# Designing a minibinder against a halobacterial quinol monooxygenase

The target was a quinol monooxygenase from Halobacteria, possibly a single domain of the protein.

Target sequence: MWPELSKIVLHASFPIDPDRRDEALELVDDLVEQSQAEDGMIEYRATTDVQDSNVIRFFEQYEDAEAFESHTETAHFQEFEAALPDLLAGEPEVIRFDIDSATELEL

The site combined helical residues, including Phe68, Phe77, Glu81, Leu84 and Pro85, with the strand residues Leu10, Phe14, Val94 and Arg96 and a loop from Leu88 to Pro92. It thus offered both hydrophobic and charged side chains.

The binder was 79 residues long and began as: NDLRPYGGAYRILLRFYEKELREAVESGKASEEEKKELARLSMETAEIMLSGGVFTEKQFREVRDELLRKYGSYFEELQ

The two are predicted to dock like this:
């Protein structure tokens, strides 16, 4: 059996100032596009919340903790980090999951 | 514990609280209690970042000193 390093899943939510929503969506779109090209990125997706269209939710899955740490060091993440606070209407929330496995079901 | 892998999230949070504090003070419409709470949250977040390894001692002192310089009166009742 090949040992599996911890896979990392992050769920994050960012409440956006409604007056700055279009600006935030463009910032997030650029971040997502560049993040999907990173080594060790399995899933990087941003959506709006059905129950509150001013909340942006991130769904992220990394091969391991090194890939996650590398993501936070990229220029595109640092640009997002610098710009995002001025667009927020509330506290961000972030949950990290250290998972043993992930299986895509054949349907 | 080591919070360096989460440094981005903490930097976003700190900058958000600093922005909210600045806006609350500049608006002239925020209550004294709201400004004190934002000042406390800003300082607490910076302290967590120091203890978690996200800030060096120098980075923490720069943030702390600036908060005290600009907003020191909002800490005095608690200190």
């Amino acid at each position: 059996m090949w040992p599996e390093l911890s896979k990392i899943v992050l769920h994050a939510s960012f409440p956006i100032d409604p007056d700055r929503r279009d600006e935030a969506l463009e910032l997030v779109d650029d971040l997502v596009e560049q993040s999907q090209a990173e080594d060790g990125m399995i899933e990087y997706r941003a959506t709006t919340d059905v129950q509150d269209s001013n909340v942006i939710r991130f769904f992220e899955q990394y091969e391991d903790a090194e890939a996650f740490e590398s993501h936070t060091e990229t220029a595109h993440f640092q640009e997002f980090e610098a710009a995002l606070p001025d667009l927020l209407a509330g506290e961000p929330e972030v949950i990290r999951f250290d998972i043993d496995s992930a299986t895509e079901l054949e349907l | 514990n080591d919070l360096r892998p989460y440094g981005g999230a903490y930097r976003i949070l700190l900058r958000f609280y600093e922005k909210e504090l600045r806006e609350a003070v500049e608006s002239g419409k925020a209550s004294e209690e709201e400004k004190k709470e934002l000042a406390r949250l800003s300082m607490e977040t910076a302290e967590i970042m120091l203890s978690g390894g996200v800030f060096t001692e120098k980075q923490f002192r720069e943030v702390r000193d600036e908060l005290l310089r600009k907003y020191g009166s909002y800490f005095e009742e608690l200190q």

Its first helix lay against the site, with Tyr6 reaching the target's Arg96 from the preceding loop. All structures, and all judgments of whether binding rose, fell or held, were computed rather than measured. Each mutant was made from the best design so far, the incumbent, and compared with it. Mutations always refer to the binder.

## Mutant 1: positions 9 and 17

Changing alanine 9 to phenylalanine and tyrosine 17 to phenylalanine, both in the first helix, made predicted binding stronger. Ala9 had only grazed the target's Val94, whereas Phe9 nestled against Leu10, Phe68, Phe77 and Val94. Phe17 still touched the target's Glu91 but, lacking a hydroxyl, lost the hydrogen bond. Filling the hydrophobic pocket probably outweighed that loss. This mutant became the incumbent.

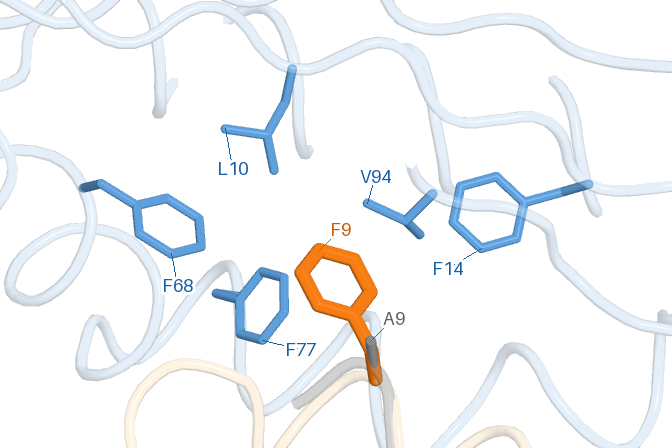
Alanine 9 to phenylalanine beside target Leu10, Phe14, Phe68, Phe77 and Val94, with the old side chain gray, the new one orange and target residues blue. These views use one predicted model apiece and draw its polar contacts as dashes; the discussion ignores those that don't recur across predictions.

## Mutant 2: positions 13 and 19

With leucine 13 to asparagine and lysine 19 to isoleucine in place, predicted binding fell sharply, and the complex could not be modelled reliably. Leu13 had rested against the target's Glu91, while Lys19 had touched Pro85 and Asp86 and hydrogen-bonded to the backbone of Leu88. Asparagine offers less nonpolar surface and isoleucine has no side-chain donor, so either could have been responsible.

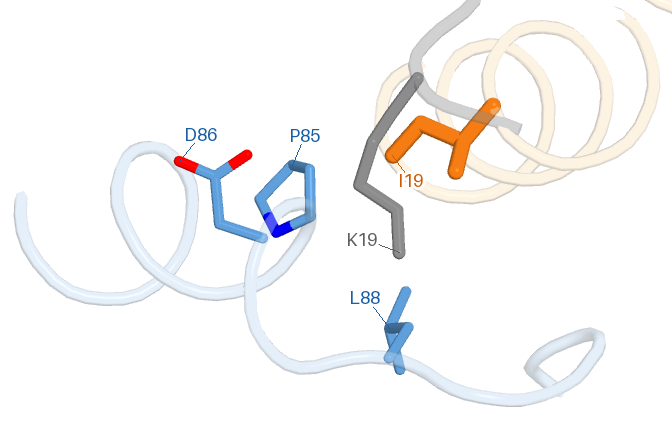
Lysine 19 to isoleucine, with target Pro85, Asp86 and Leu88.

## Mutant 3: positions 11 and 15

The binder with arginine 11 to histidine and arginine 15 to tyrosine was a far weaker predicted hit than the incumbent, with no dependable placement on the target. Arg11 had formed a salt bridge with the target's Glu81, and Arg15 had lain against Pro85. Removing both positive charges probably suited this acidic stretch poorly.

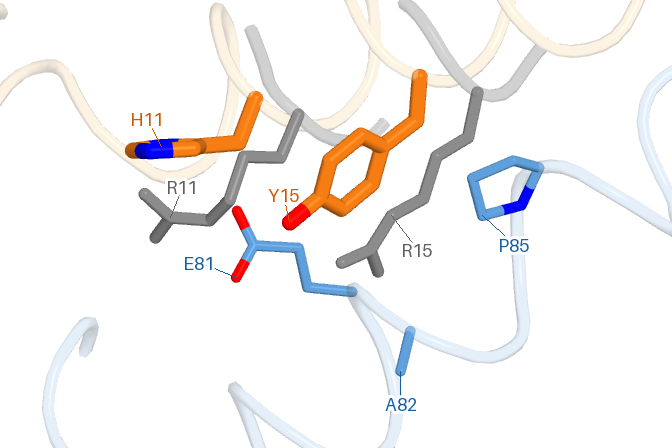
Arginine 11 to histidine and arginine 15 to tyrosine, with target Glu81, Ala82 and Pro85.

## Mutant 4: positions 16 and 17

With phenylalanine 16 to arginine and phenylalanine 17 to tryptophan in place, the binder was predicted to underperform the incumbent badly, and its position was uncertain. Phe16 had covered the target loop from Leu88 to Glu91, with Phe17 also against Glu91. A charge replacing the first ring, or extra bulk at the second, may have disrupted that fit.

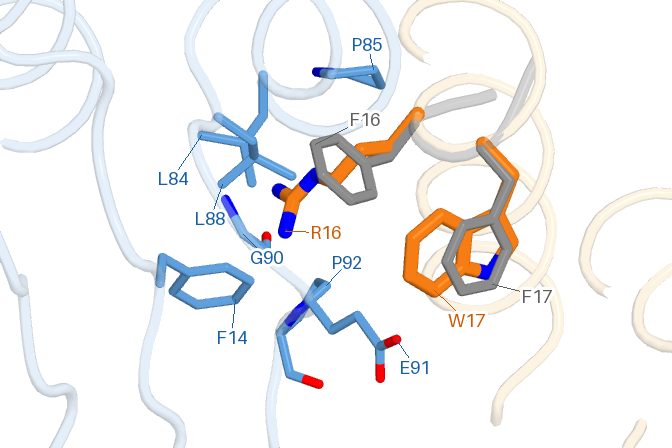
Phenylalanine 16 to arginine and phenylalanine 17 to tryptophan, laid onto the earlier design's pose, near target Leu88, Gly90, Glu91 and Pro92.

## Mutant 5: positions 15 and 23

Changing arginine 15 to lysine and glutamate 23 to arginine made predicted binding weaker. Lys15 kept the contact with the target's Pro85, and neither residue at position 23 engaged the target steadily. However, Phe9 shifted from the target's Leu10, Phe68 and Phe77 toward Pro92 and Glu93. Leaving the pocket may have been the cost, though the contacts did not show which mutation caused the shift.

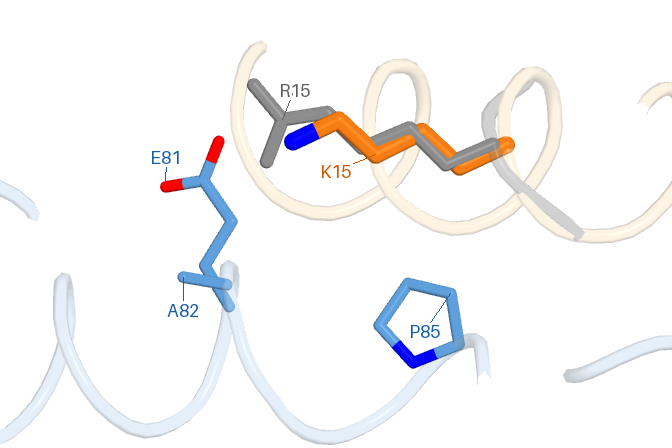
Arginine 15 to lysine, with target Glu81, Ala82 and Pro85.

## Mutant 6: positions 17 and 35

With phenylalanine 17 to tyrosine and lysine 35 to valine in place, predicted binding rose. The restored hydroxyl again hydrogen-bonded to the target's Glu91. Position 35, in the second helix, made no lasting target contact before or after. The hydrogen bond was the likelier explanation, but an indirect effect of Val35 could not be excluded. Both mutations passed into the new incumbent.

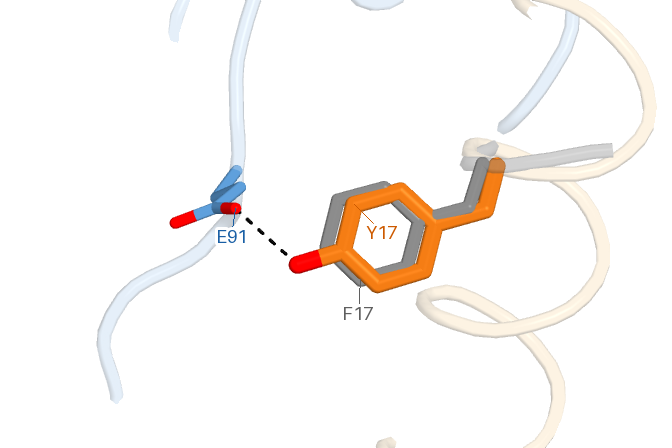
Phenylalanine 17 to tyrosine, with target Glu91.

## Mutant 7: position 5

The binder with proline 5 to tryptophan was a much weaker predicted hit. Pro5, in the loop before the first helix, had touched the target's Glu69, and Trp5 reached Phe68 and Arg96 as well. Yet the binder's Tyr6 lost Phe68 and its hydrogen bond to Arg96, and Phe9 lost Leu10. The large ring apparently gained its contacts at its neighbours' expense.

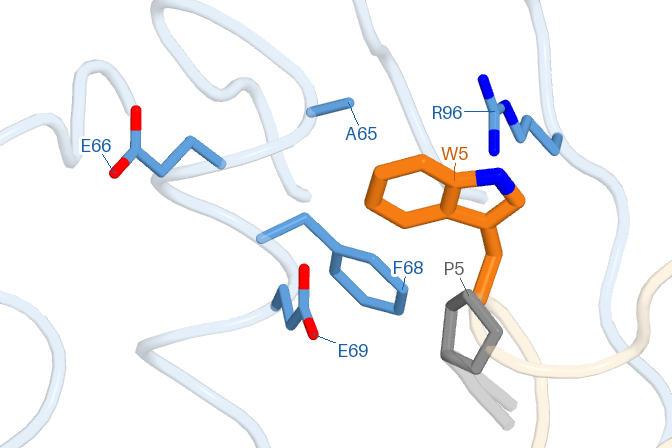
Proline 5 to tryptophan, with target Phe68, Glu69 and Arg96.

## Mutant 8: positions 11 and 19

With arginine 11 to histidine and lysine 19 to histidine in place, the binder fell far short of the incumbent in prediction. His11 touched the target's Glu81 without a salt bridge. His19 merely brushed Asp86, giving up the hydrogen bonds from Lys19 to the backbone of Pro85 and Leu88. Histidine, shorter and mostly neutral, seemed a poor substitute for these long, charged side chains.

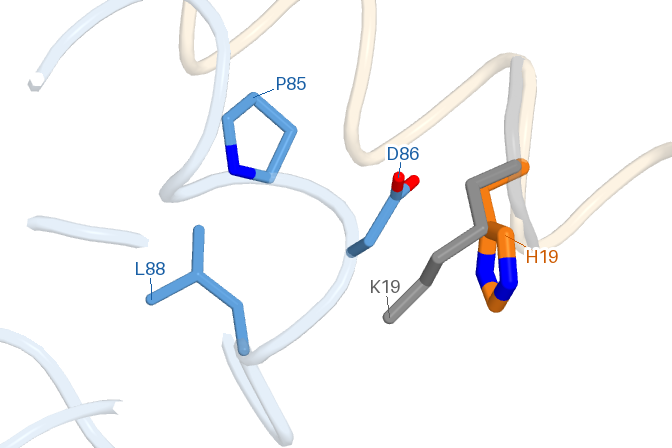
Lysine 19 to histidine, with target Pro85, Asp86 and Leu88.

## Mutant 9: position 16

Changing phenylalanine 16 to leucine made predicted binding much weaker. Leu16 retained the target's Leu88 and Gly90 but lost Ala89 and Glu91, and the binder's Lys19 lost its hydrogen bond to Pro85. This single mutation suggested that hydrophobicity was insufficient and that the loop favored a broad, flat ring.

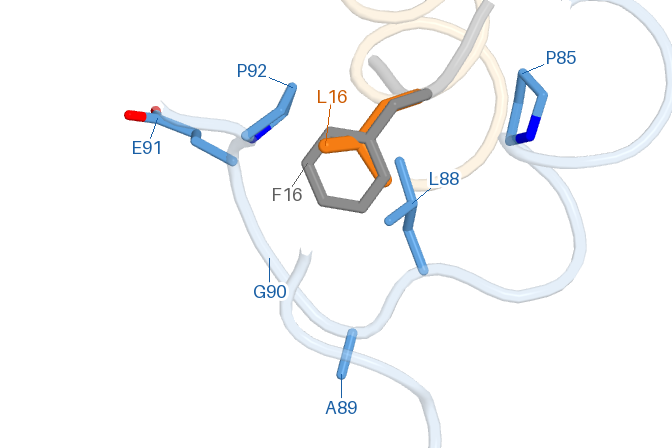
Phenylalanine 16 to leucine, with target Pro85 and the loop from Leu88 to Pro92.

## Mutant 10: position 12

With isoleucine 12 to leucine in place, predicted binding dropped steeply. Ile12 had sat against the target's Glu81 and Leu84; Leu12 kept these and added Phe14 and Pro85. The contacts therefore did not explain the result. The two side chains differ only in where they branch, so shape may have mattered more than reach.

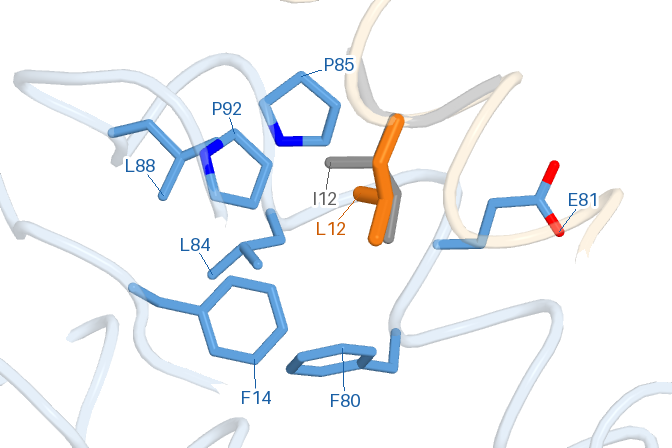
Isoleucine 12 to leucine, with target Phe14, Glu81, Leu84 and Pro85.

## Mutant 11: positions 9 and 15

The binder with phenylalanine 9 to methionine and arginine 15 to glutamate was a far weaker predicted hit. Met9 kept the target's Val94 but exchanged Leu10, Phe68 and Phe77 for Phe14 and Pro92. Glu15 still touched Pro85 but could not form the salt bridge that Arg15 made with Glu81 in this incumbent. The binder's Lys19 also lost its bond to Pro85. Poorer pocket filling and the charge reversal could each have contributed.

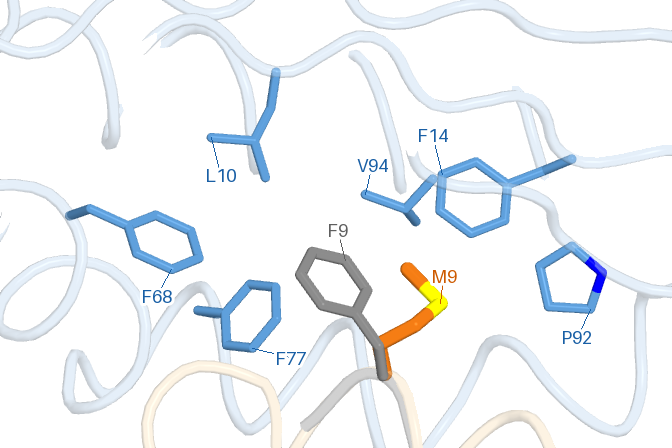
Phenylalanine 9 to methionine, with target Leu10, Phe14, Phe68, Phe77, Pro92 and Val94.

## Mutant 12: position 41

With leucine 41 to lysine in place, the binder was predicted to outperform the incumbent. Leu41, in the second helix, had made no persistent target contact. Lys41 formed a salt bridge with the target's Glu91, which already accepted a hydrogen bond from Tyr17. Its length and positive charge apparently let the second helix join the interface. This mutant became the incumbent.

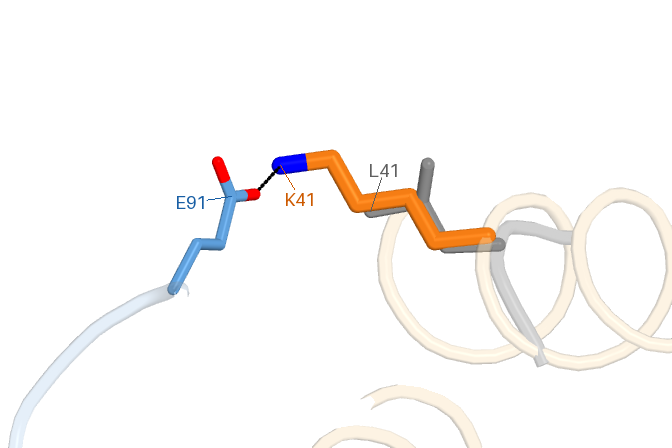
Leucine 41 to lysine, with target Glu91.

## Mutant 13: position 12

Changing isoleucine 12 to aspartate made predicted binding far weaker and left no trustworthy model of the complex. Ile12 had presented a nonpolar surface to the target's Leu84 and Glu81. Aspartate lacked that shape and would have added a negative charge beside Glu81, probably compounding the poor fit.

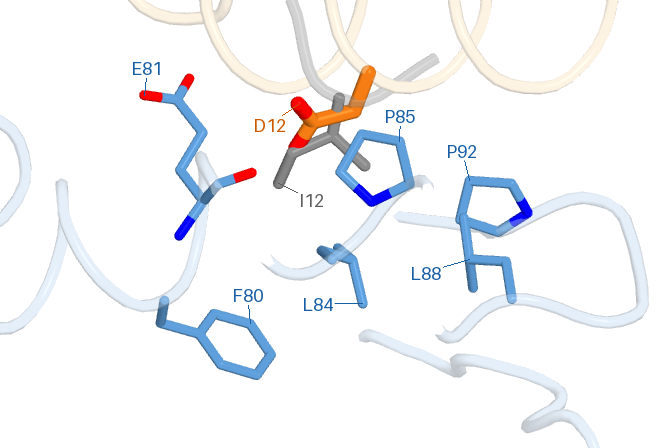
Isoleucine 12 to aspartate, with target Phe80, Glu81, Leu84 and Leu88.

## Mutant 14: positions 9 and 17

With phenylalanine 9 to leucine and tyrosine 17 to lysine in place, predicted binding fell. Leu9 reached only Val94 in the target's pocket. Lys17, despite its complementary charge, scarcely met Glu91, and the tyrosine's hydrogen bond was gone. The Lys41 salt bridge also disappeared, and the binder's Glu20 came close to Glu91, a likely repulsion. Both regions seemed to suffer, so neither mutation could be blamed alone.

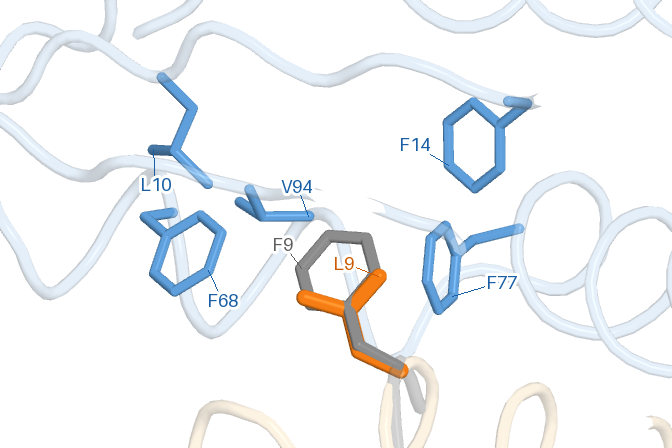
Phenylalanine 9 to leucine, with target Leu10, Phe68, Phe77 and Val94.

## Mutant 15: positions 9 and 42

The binder with phenylalanine 9 to alanine and serine 42 to alanine was a much weaker predicted hit. Ala9 withdrew from the target's Leu10, Phe68 and Phe77 and hardly reached Val94, while the binder's Pro5 lost Glu69. Position 42, in the second helix, had no steady target contact in either form. The vacated pocket was the probable cause, mirroring mutant 1.

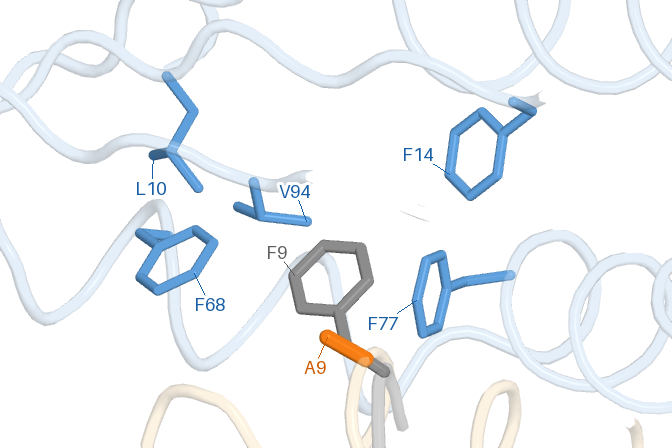
Phenylalanine 9 to alanine, with target Leu10, Phe68, Phe77 and Val94.

## Mutant 16: positions 6 and 11

With tyrosine 6 to arginine and arginine 11 to isoleucine in place, the binder was predicted to trail the incumbent by a wide margin. Tyr6 had lain against the target's Phe68 and Arg96 and hydrogen-bonded to the latter. Arg6 only skimmed Phe68, perhaps repelled by Arg96. Ile11 touched Glu81 but could not form a salt bridge. Either loss might have mattered.

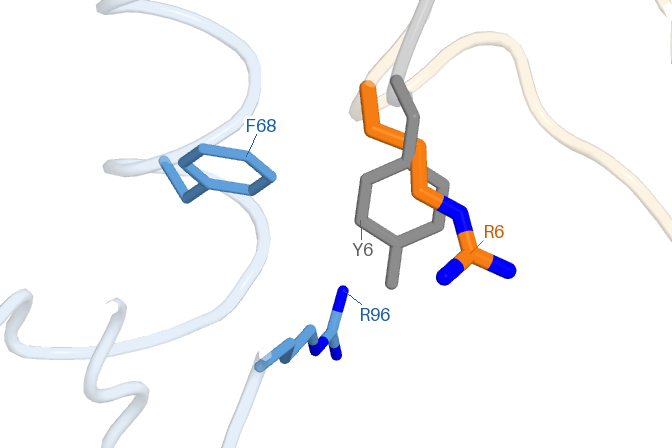
Tyrosine 6 to arginine, with target Phe68 and Arg96.

## Mutant 17: positions 6 and 16

Changing tyrosine 6 to arginine and phenylalanine 16 to methionine made predicted binding much weaker, and no binding arrangement emerged with confidence. The mutations removed the rings that had met the target's Phe68 and Arg96 and its Leu88 to Glu91 loop. Flexible side chains probably reproduced those surfaces poorly, though their separate effects were unresolved.

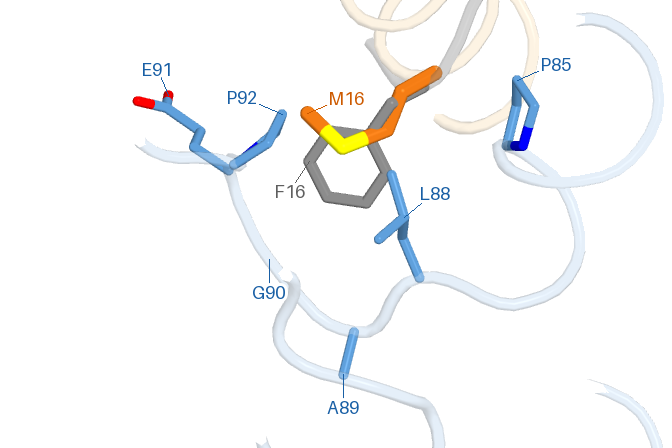
Phenylalanine 16 to methionine, with target Pro85 and the loop from Leu88 to Pro92.

## Mutant 18: position 12

With isoleucine 12 to histidine in place, predicted binding fell sharply, and the binder could not be placed reliably. A flat, polar ring had replaced the branched hydrocarbon against the target's Glu81 and Leu84. Since leucine and aspartate also fared badly, this spot appeared to favor both the shape and the nonpolar character of isoleucine.

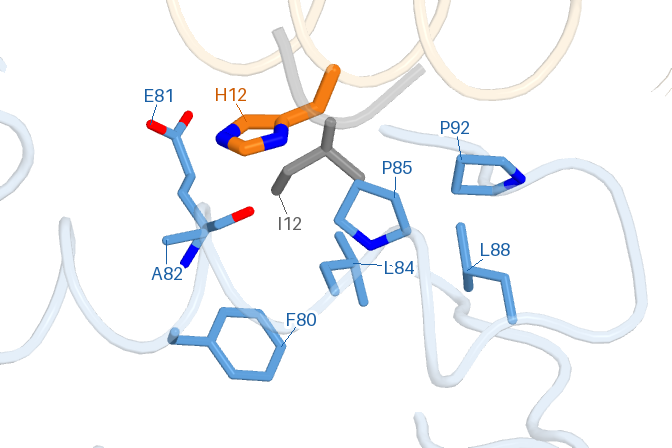
Isoleucine 12 to histidine, with target Phe80, Glu81, Leu84 and Pro85.

## What the target favored

The best design was mutant 12, which was predicted to bind far better than the starting binder and had a confidently modelled interface. It carried alanine 9 to phenylalanine, lysine 35 to valine and leucine 41 to lysine, with position 17 returned to tyrosine.

Final sequence: NDLRPYGGFYRILLRFYEKELREAVESGKASEEEVKELARKSMETAEIMLSGGVFTEKQFREVRDELLRKYGSYFEELQ

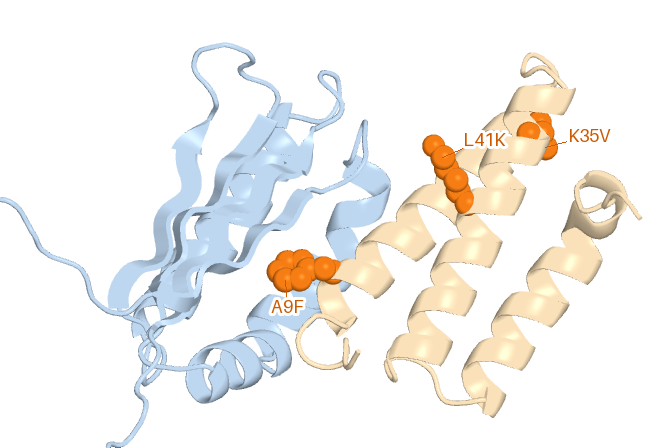
The final complex, with the target pale blue, the binder pale orange and side chains that differ from the start as orange spheres.

The predictions favored a closely fitted nonpolar core on the binder's first helix: Phe9 in the pocket of target Leu10, Phe68, Phe77 and Val94, Ile12 against Leu84 and Glu81, and Phe16 across the Leu88 to Glu91 loop. Single mutations supported positions 12 and 16 directly, while the case for position 9 rested on consistent double mutants.

Around this core, they favored hydrogen-bonding and positively charged side chains. The binder's Tyr17 and Lys41 paired with the target's Glu91, Arg11 with Glu81, Tyr6 with Arg96, and Lys19 with the backbone of Pro85 and Leu88. The binder's Leu13 and Arg15 rested against Glu91 and Pro85, respectively. Of these, only Lys41 was tested alone.

The predictions argued against bulk at position 5, non-aromatic side chains at positions 6, 9 and 16, replacement of Ile12 even by leucine, and loss of positive charge near the target's Glu81. Extra contacts were not enough when a side chain displaced its neighbours or appeared to have the wrong shape.